# Substitutions in a minibinder against an HPt domain-containing protein

The target, an HPt domain-containing protein from Alteromonas aestuariivivens: MLKQESTLKMAYVDRGFGLKQLNGDSQLQIRLFKKFHKEYITLEDDLRQCIQSGNYSRAHGYVHTLKGVCANLGCHTLFRLSDLLQTQLLSEQVEAETLKSFIDALDGTLKEINRLVCA

The starting minibinder, 66 residues long: SLEEQLHQLEPLFDLLMMVDEEDLDGEAAARRYRRLKRRFDRRVERAREIGEAPTPSQIVALVQNG

A model of the two together, with the target as the first chain:
């Protein structure tokens, strides 16, 4: 058996970490994941519009809030990329590769959360 | 550190309050948020006084019992 194969982990959502933060309350965890999905399903479009219009302050606000939520829900990859993107937004110098990596992680996180809440 | 632990609790509080907002109308949600925010802020101040941060579970309980 391959050590990283099986049902042990999702690529973007650390369920065990998030559940431990909530003292094992799996019903609350699912409600929080549903809220996450609802709040952030449009984030890619909102973020691109802010950057395209030069509204880096608003873009920074979105990413800063998301970073804090990721820290609590166990979305570690998205947390790390949010931290990096946040820094670039503050300098108003957003690298295309950083934005692409962030969006890929956001999409992956949303997809994993959707699978968890629809299971 | 204590301040780092306290800083991480505010996003948790905000997330919990977002879940509660779905269960209440807008005015009721605003009143509950203000009440619980004051209670949360006092708990954070107490944590600084005693040198010990609340656990995430204690913050969950604070919101659920408020």
């Amino acid at each position: 058996m391959l050590k990283q194969e099986s049902t042990l982990k999702m690529a973007y959502v650390d369920r065990g970490f998030g559940l431990k933060q909530l003292n094992g309350d799996s019903q609350l965890q699912i409600r929080l994941f549903k809220k996450f999905h609802k709040e952030y399903i449009t984030l890619e479009d909102d973020l691109r519009q802010c950057i395209q219009s030069g509204n880096y302050s608003r873009a920074h606000g979105y990413v800063h809030t998301l970073k804090g939520v990721c820290a609590n829900l166990g979305c570690h990859t998205l947390f790390r990329l949010s931290d990096l993107l946040q820094t670039q937004l503050l300098s108003e110098q957003v690298e295309a590769e950083t934005l692409k990596s962030f969006i890929d992680a956001l999409d992956g996180t949303l997809k994993e959360i959707n699978r968890l809440v629809c299971a | 550190s204590l301040e780092e632990q306290l800083h991480q609790l505010e996003p948790l509080f905000d997330l919990l309050m977002m879940v509660d907002e779905e269960d209440l109308d807008g005015e009721a949600a605003a009143r509950r948020y203000r009440r619980l925010k004051r209670r949360f802020d006092r708990r954070v101040e107490r944590a600084r006084e005693i040198g010990e941060a609340p656990t995430p579970s204690q913050i969950v309980a604070l919101v659920q019992n408020g």

The target site is mostly helical. It offers hydrophobic residues (L22, L28, L32, F36, V69), a charged stretch (R31, K35, K38, E39), and small G68 and A71 beside polar H64, T65 and N72. The binder meets it with helix 1, the following loop and helix 3.

All structures and outcomes here are computed predictions, with nothing measured in a lab. Each mutant is built on the baseline, the best design so far, and its substitutions carry forward only if it improves on that design.

## M18R

Would M18R be predicted to bind better or worse than the starting design? Neither; about the same. The binder's loop methionine lies against target K35 and E39. Arginine forms a salt bridge with E39 but leaves K35, apparently an even trade.

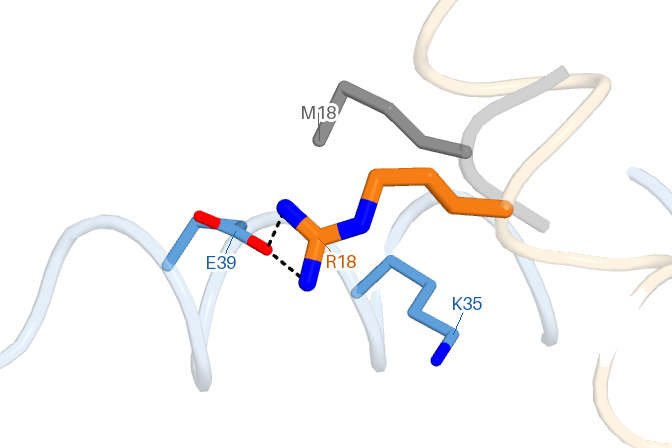
M18R near target K35 and E39, with the old side chain gray, the new one orange and target residues blue. Each close-up shows one of several predicted models, with close polar atoms joined by dashes; a bond that most other predictions lack is treated as absent in the text.

## Q8R + V19A

Does Q8R + V19A show enhanced predicted affinity? No, comparable. Binder position 8 only grazes target N72 either way. In the loop, A19 keeps target L32 but loses R31 and K35, suggesting that valine's extra reach is dispensable here.

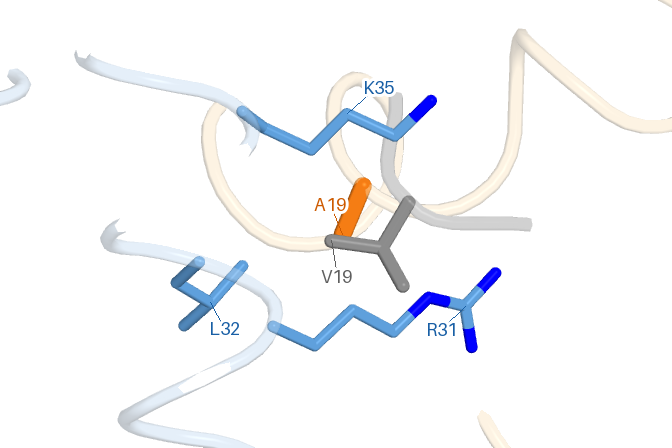
V19A beside target R31, L32 and K35.

## P11A + M18R

Consider P11A + M18R. Does it raise, lower or preserve modelled binding? It raises it, and this mutant becomes the baseline. In helix 1, A11 keeps proline's contact with target G68 and adds V69, while R18 rests on target K35. Binder H7 gains a hydrogen bond to the target's H64 backbone, and binder D20 a salt bridge to R31.

Since M18R alone changes little, P11A is the likely cause. Alanine restores the backbone NH that proline lacks, favoring a regular helix, and is small enough to sit against glycine.

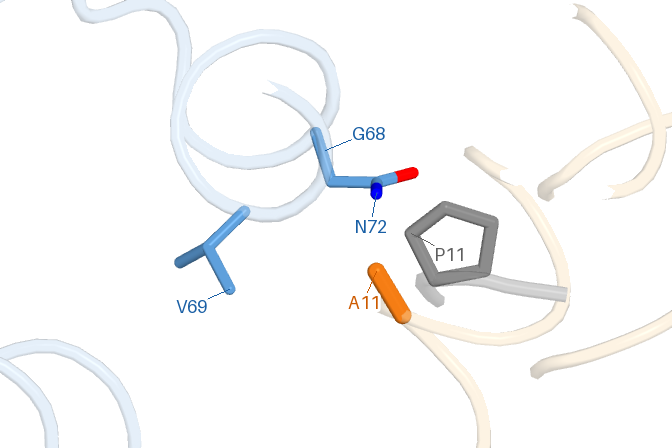
P11A facing target G68, V69 and N72.

## T55A

Should T55A be expected to bind better or worse than the baseline? About the same. Neither residue at this binder loop position holds a steady target contact, and the polar links lost elsewhere, to target R31 and N23, seem to matter little.

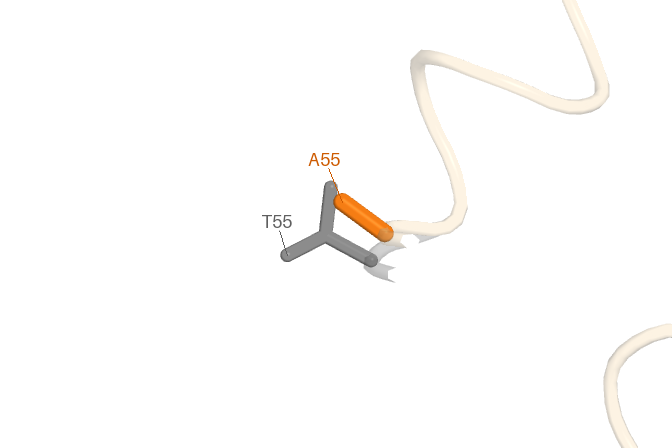
T55A, with no target residue near enough to draw.

## E22K + V60F + Q64M

Does E22K + V60F + Q64M enhance computed affinity? No, it diminishes it. The binder loses E22's salt bridge to target K35 and Q64's hydrogen bond to target D25. In helix 3, F60 meets target L28 and R31 instead of L22, and the binder shifts. Lost polar bonds or added bulk could be responsible.

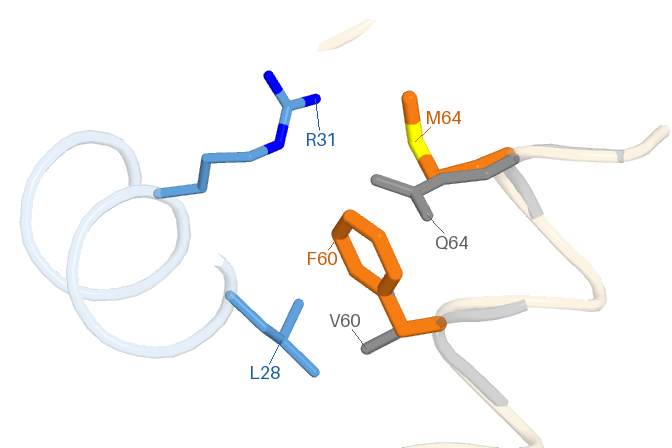
V60F and Q64M near target L28 and R31, with the old binder laid onto the new pose.

## L12S + R18Y

Does L12S + R18Y raise, lower or preserve predicted binding? It lowers it sharply. In the baseline, binder L12 touches target N72 and R18 touches target K35; the mutant cannot be placed reliably. Losing a hydrophobic side chain from helix 1 is a plausible cause, though tyrosine may contribute.

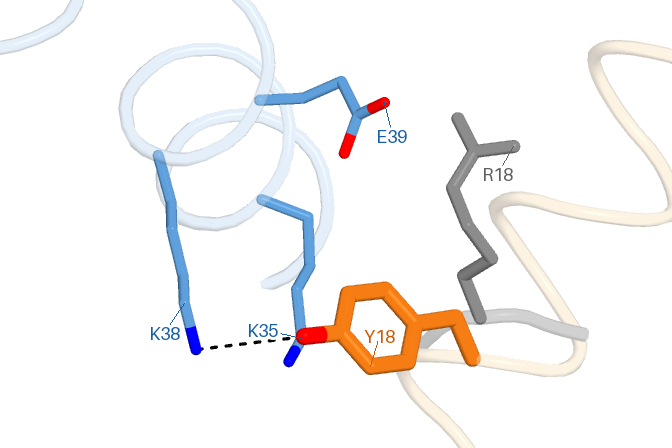
R18Y with target K35, K38 and E39.

## H7Q

Is H7Q predicted to bind better or worse? Neither. On helix 1, glutamine still leans on target H64 but loses histidine's hydrogen bonds to it, so those bonds appear to add little.

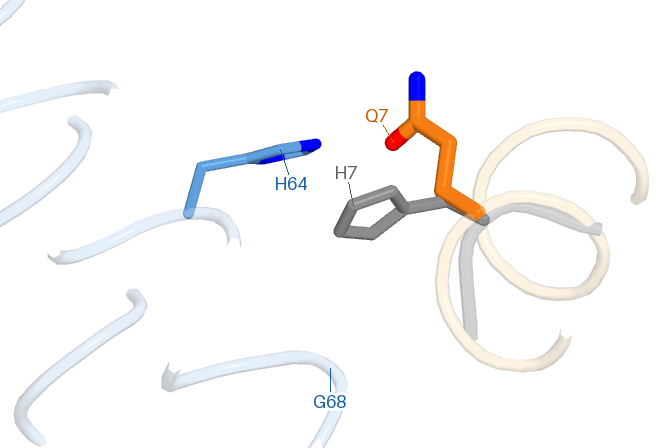
H7Q beside target H64 and G68.

## V60A

Does V60A show enhanced modelled affinity? Yes, greatly, and it becomes the baseline. Valine in helix 3 sits against target L22, whereas alanine only brushes L28. The binder repositions, bringing its Q8 onto target G68 and its L12 onto target L32, while giving up some contact with L28 and R31. Less bulk on helix 3 probably lets helix 1 seat better.

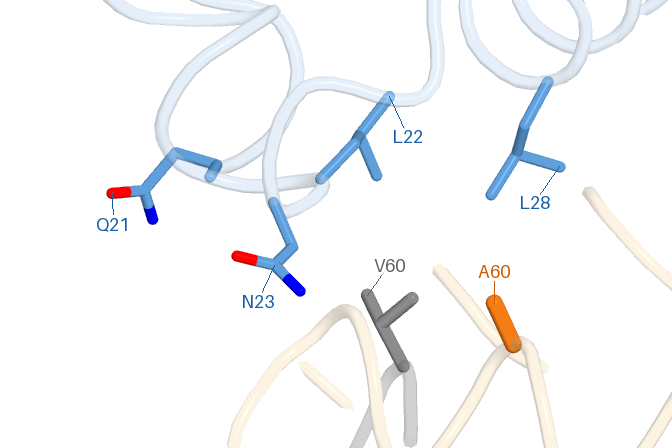
V60A among target Q21, L22, N23 and L28.

## Q8E + D23T + Q64M

What does Q8E + D23T + Q64M do to predicted binding? It lowers it substantially. Binder E8 keeps glutamine's contacts with target G68, A71 and N72, position 23 still has no steady partner, and position 64 moves from grazing target R31 to resting on L28. These contacts do not explain the drop.

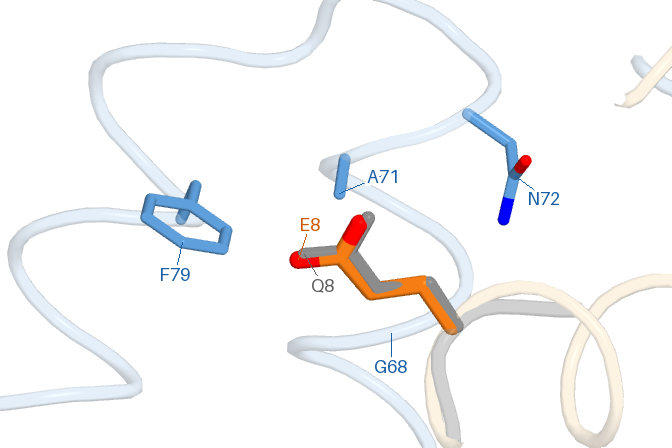
Q8E with target G68, A71, N72 and F79.

## Q8N + L12E + L15I

Would Q8N + L12E + L15I be expected to bind better or worse? Far worse, with no dependable binding arrangement. Baseline Q8 lies over target G68 and A71, L12 touches L32 and N72, and L15 nestles among L32, K35, F36 and V69. A charge near L32 or a β-branched residue at 15 could spoil this fit, but no substitution is isolated.

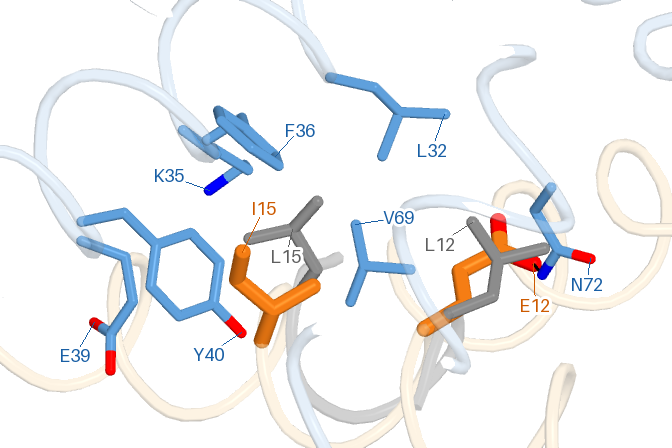
L15I and L12E near target L32, F36, V69 and N72.

## E21A

Does E21A enhance predicted affinity? No, it greatly diminishes it. This binder loop glutamate only skims target K38, and alanine has no steady contact. That does not account for so large a loss, though longer-range attraction to the target's lysines or loop shape might.

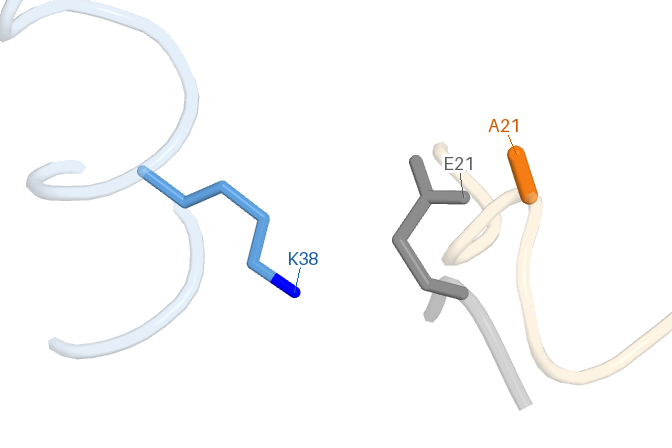
E21A near target K38.

## Q5R + Q8E + A61D

Consider Q5R + Q8E + A61D. Does computed binding rise, fall or hold? It rises, and all three enter the baseline. On helix 1, R5 hydrogen-bonds to target N72, where glutamine has no steady partner. Binder E8 keeps the same contacts, D61 makes no lasting ones, and L15 gains target E39. The new hydrogen bond may help, but the credit cannot be divided.

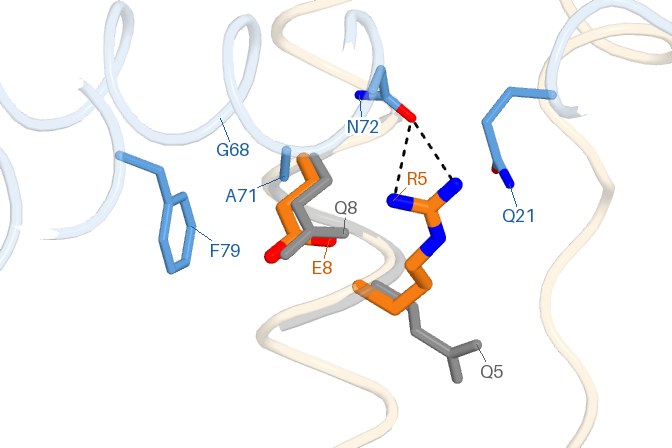
Q8E and Q5R near target Q21, G68, A71 and N72.

## R5S + E8T + R18Q

Is R5S + E8T + R18Q modelled to bind better or worse? Far worse. Binder S5 loses the hydrogen bond to target N72, and T8 loses target A71. Q18 leaves target K38 and trades the E39 salt bridge for a hydrogen bond. Shorter side chains seem to loosen both ends of the interface.

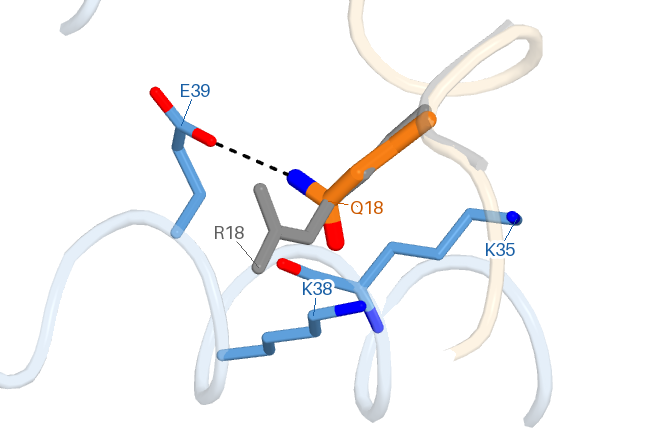
R18Q beside target K35, K38 and E39.

## L12W + L16V + R18F

Does L12W + L16V + R18F show enhanced predicted affinity? No, diminished. Binder W12 adds target L22 and L73, and V16 keeps L32. However, F18 retains only a backbone hydrogen bond to target K35, losing the E39 salt bridge, and binder L15 leaves F36 and E39. These losses may outweigh tryptophan's wider reach.

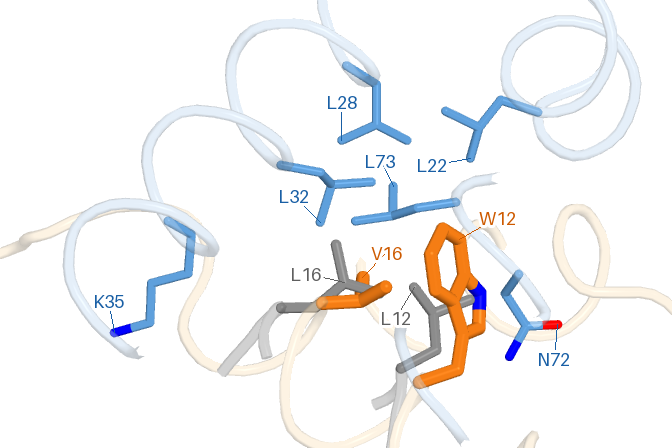
L12W and L16V among target L22, L32, N72 and L73.

## E8A + A60V

Does E8A + A60V raise, lower or preserve modelled binding? It lowers it steeply. Binder A8 keeps its backbone hydrogen bond to target N72 but leaves G68 and A71, while V60 returns to target L22. Binder R5 also releases N72. Undoing the helpful V60A probably hurts, and E8A may add to the cost.

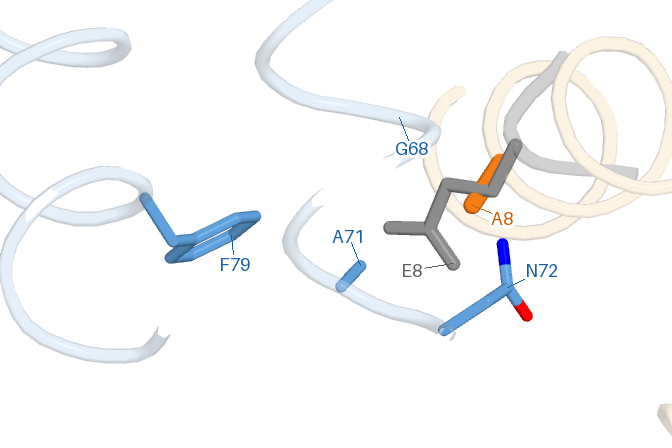
E8A facing target G68, A71, N72 and F79.

## L16Y

Would L16Y be predicted to bind better or worse? Worse. On helix 1, leucine touches target L32; tyrosine adds L28, a hydrogen bond to R31 and a backbone hydrogen bond to K35. The added contacts leave the decline unexplained, although a larger, more polar ring may fit less comfortably.

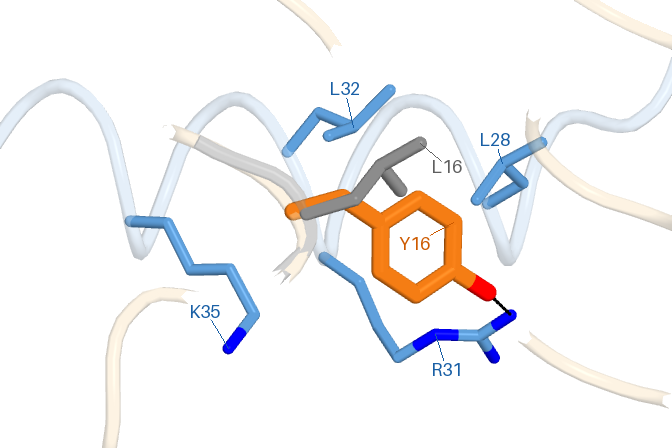
L16Y among target L28, R31, L32 and K35.

## R5I + P56F + A60L

Does R5I + P56F + A60L enhance computed affinity? No, it falls greatly, and no convincing complex emerges. Isoleucine cannot reproduce binder R5's side-chain bond to target N72. On helix 3, P56 by target Q21 and A60 by target L28 both grow, which may crowd the interface.

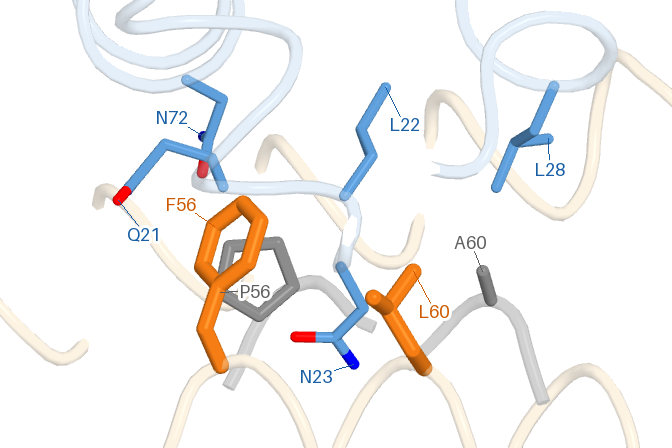
P56F and A60L near target Q21, L22, N23 and L28.

## A11F + L12A

Consider A11F + L12A. How does predicted binding respond? It drops heavily, leaving the binder's placement uncertain. Baseline A11 fits against target T65 and G68, where phenylalanine probably lacks room. Alanine at 12 removes most of the side chain that meets target L32 and N72. Either change could be responsible.

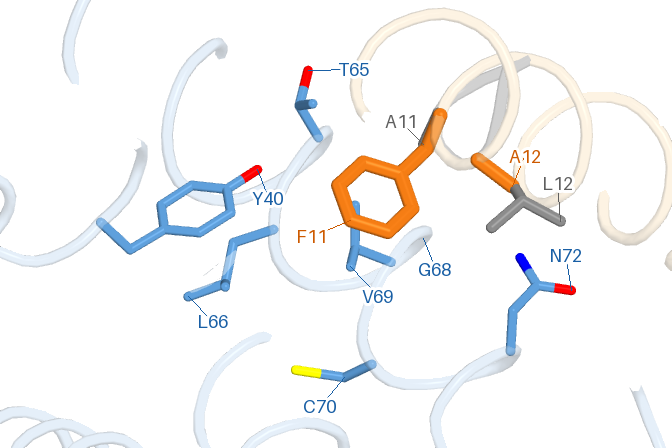
A11F and L12A, laid onto the earlier design's pose, near target T65, G68, V69 and N72.

## R5V + E8R

Is R5V + E8R expected to bind better or worse? Far worse. Binder V5 loses the hydrogen bond to target N72, and R8 keeps A71 and N72 but leaves G68. Arginine at 8 is tolerated in Q8R + V19A, which hints that losing R5 matters, though the backgrounds differ.

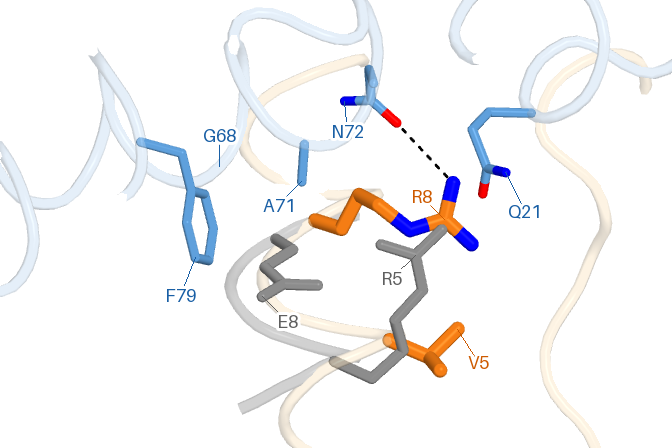
E8R and R5V near target Q21, G68, A71 and N72.

## What this target wants from a binder

The best design carries Q5R + Q8E + P11A + M18R + V60A + A61D and is predicted to bind far better than the start, with a confidently modelled interface.

Its sequence: SLEERLHELEALFDLLMRVDEEDLDGEAAARRYRRLKRRFDRRVERAREIGEAPTPSQIADLVQNG

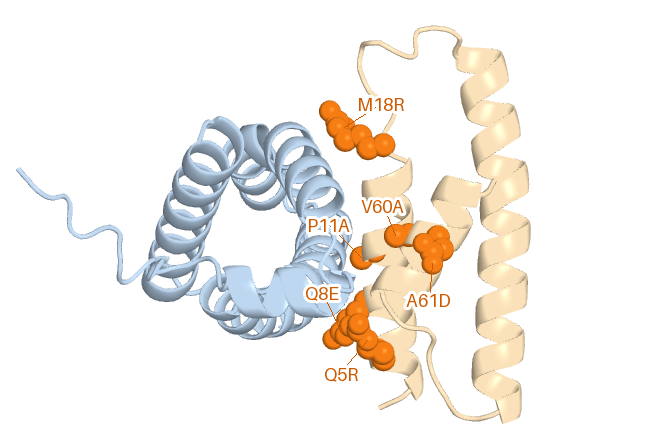
The final complex, with the target pale blue, the binder pale orange and side chains that differ from the start as orange spheres.

The predictions favor an interface carried by binder helix 1: a small, helix-friendly A11 against target T65 and G68, and leucines at 12, 15 and 16 around target L32. Long polar side chains flank this core, with binder R5 and E8 near target N72 and R18 reaching target E39, although their support comes from combined substitutions. The predictions also favor keeping E21 in the loop and a small alanine at 60 on helix 3. Binder positions 7, 19 and 55 tolerate the changes tried.

They disfavor tyrosine at binder position 16 and alanine at 21. Less certainly, because other substitutions come along, they disfavor bulk at 11 or 60, small or charged residues at 12, and replacing the arginines at 5 and 18. Extra contacts alone are a poor guide: the largest predicted gain comes from trimming a side chain.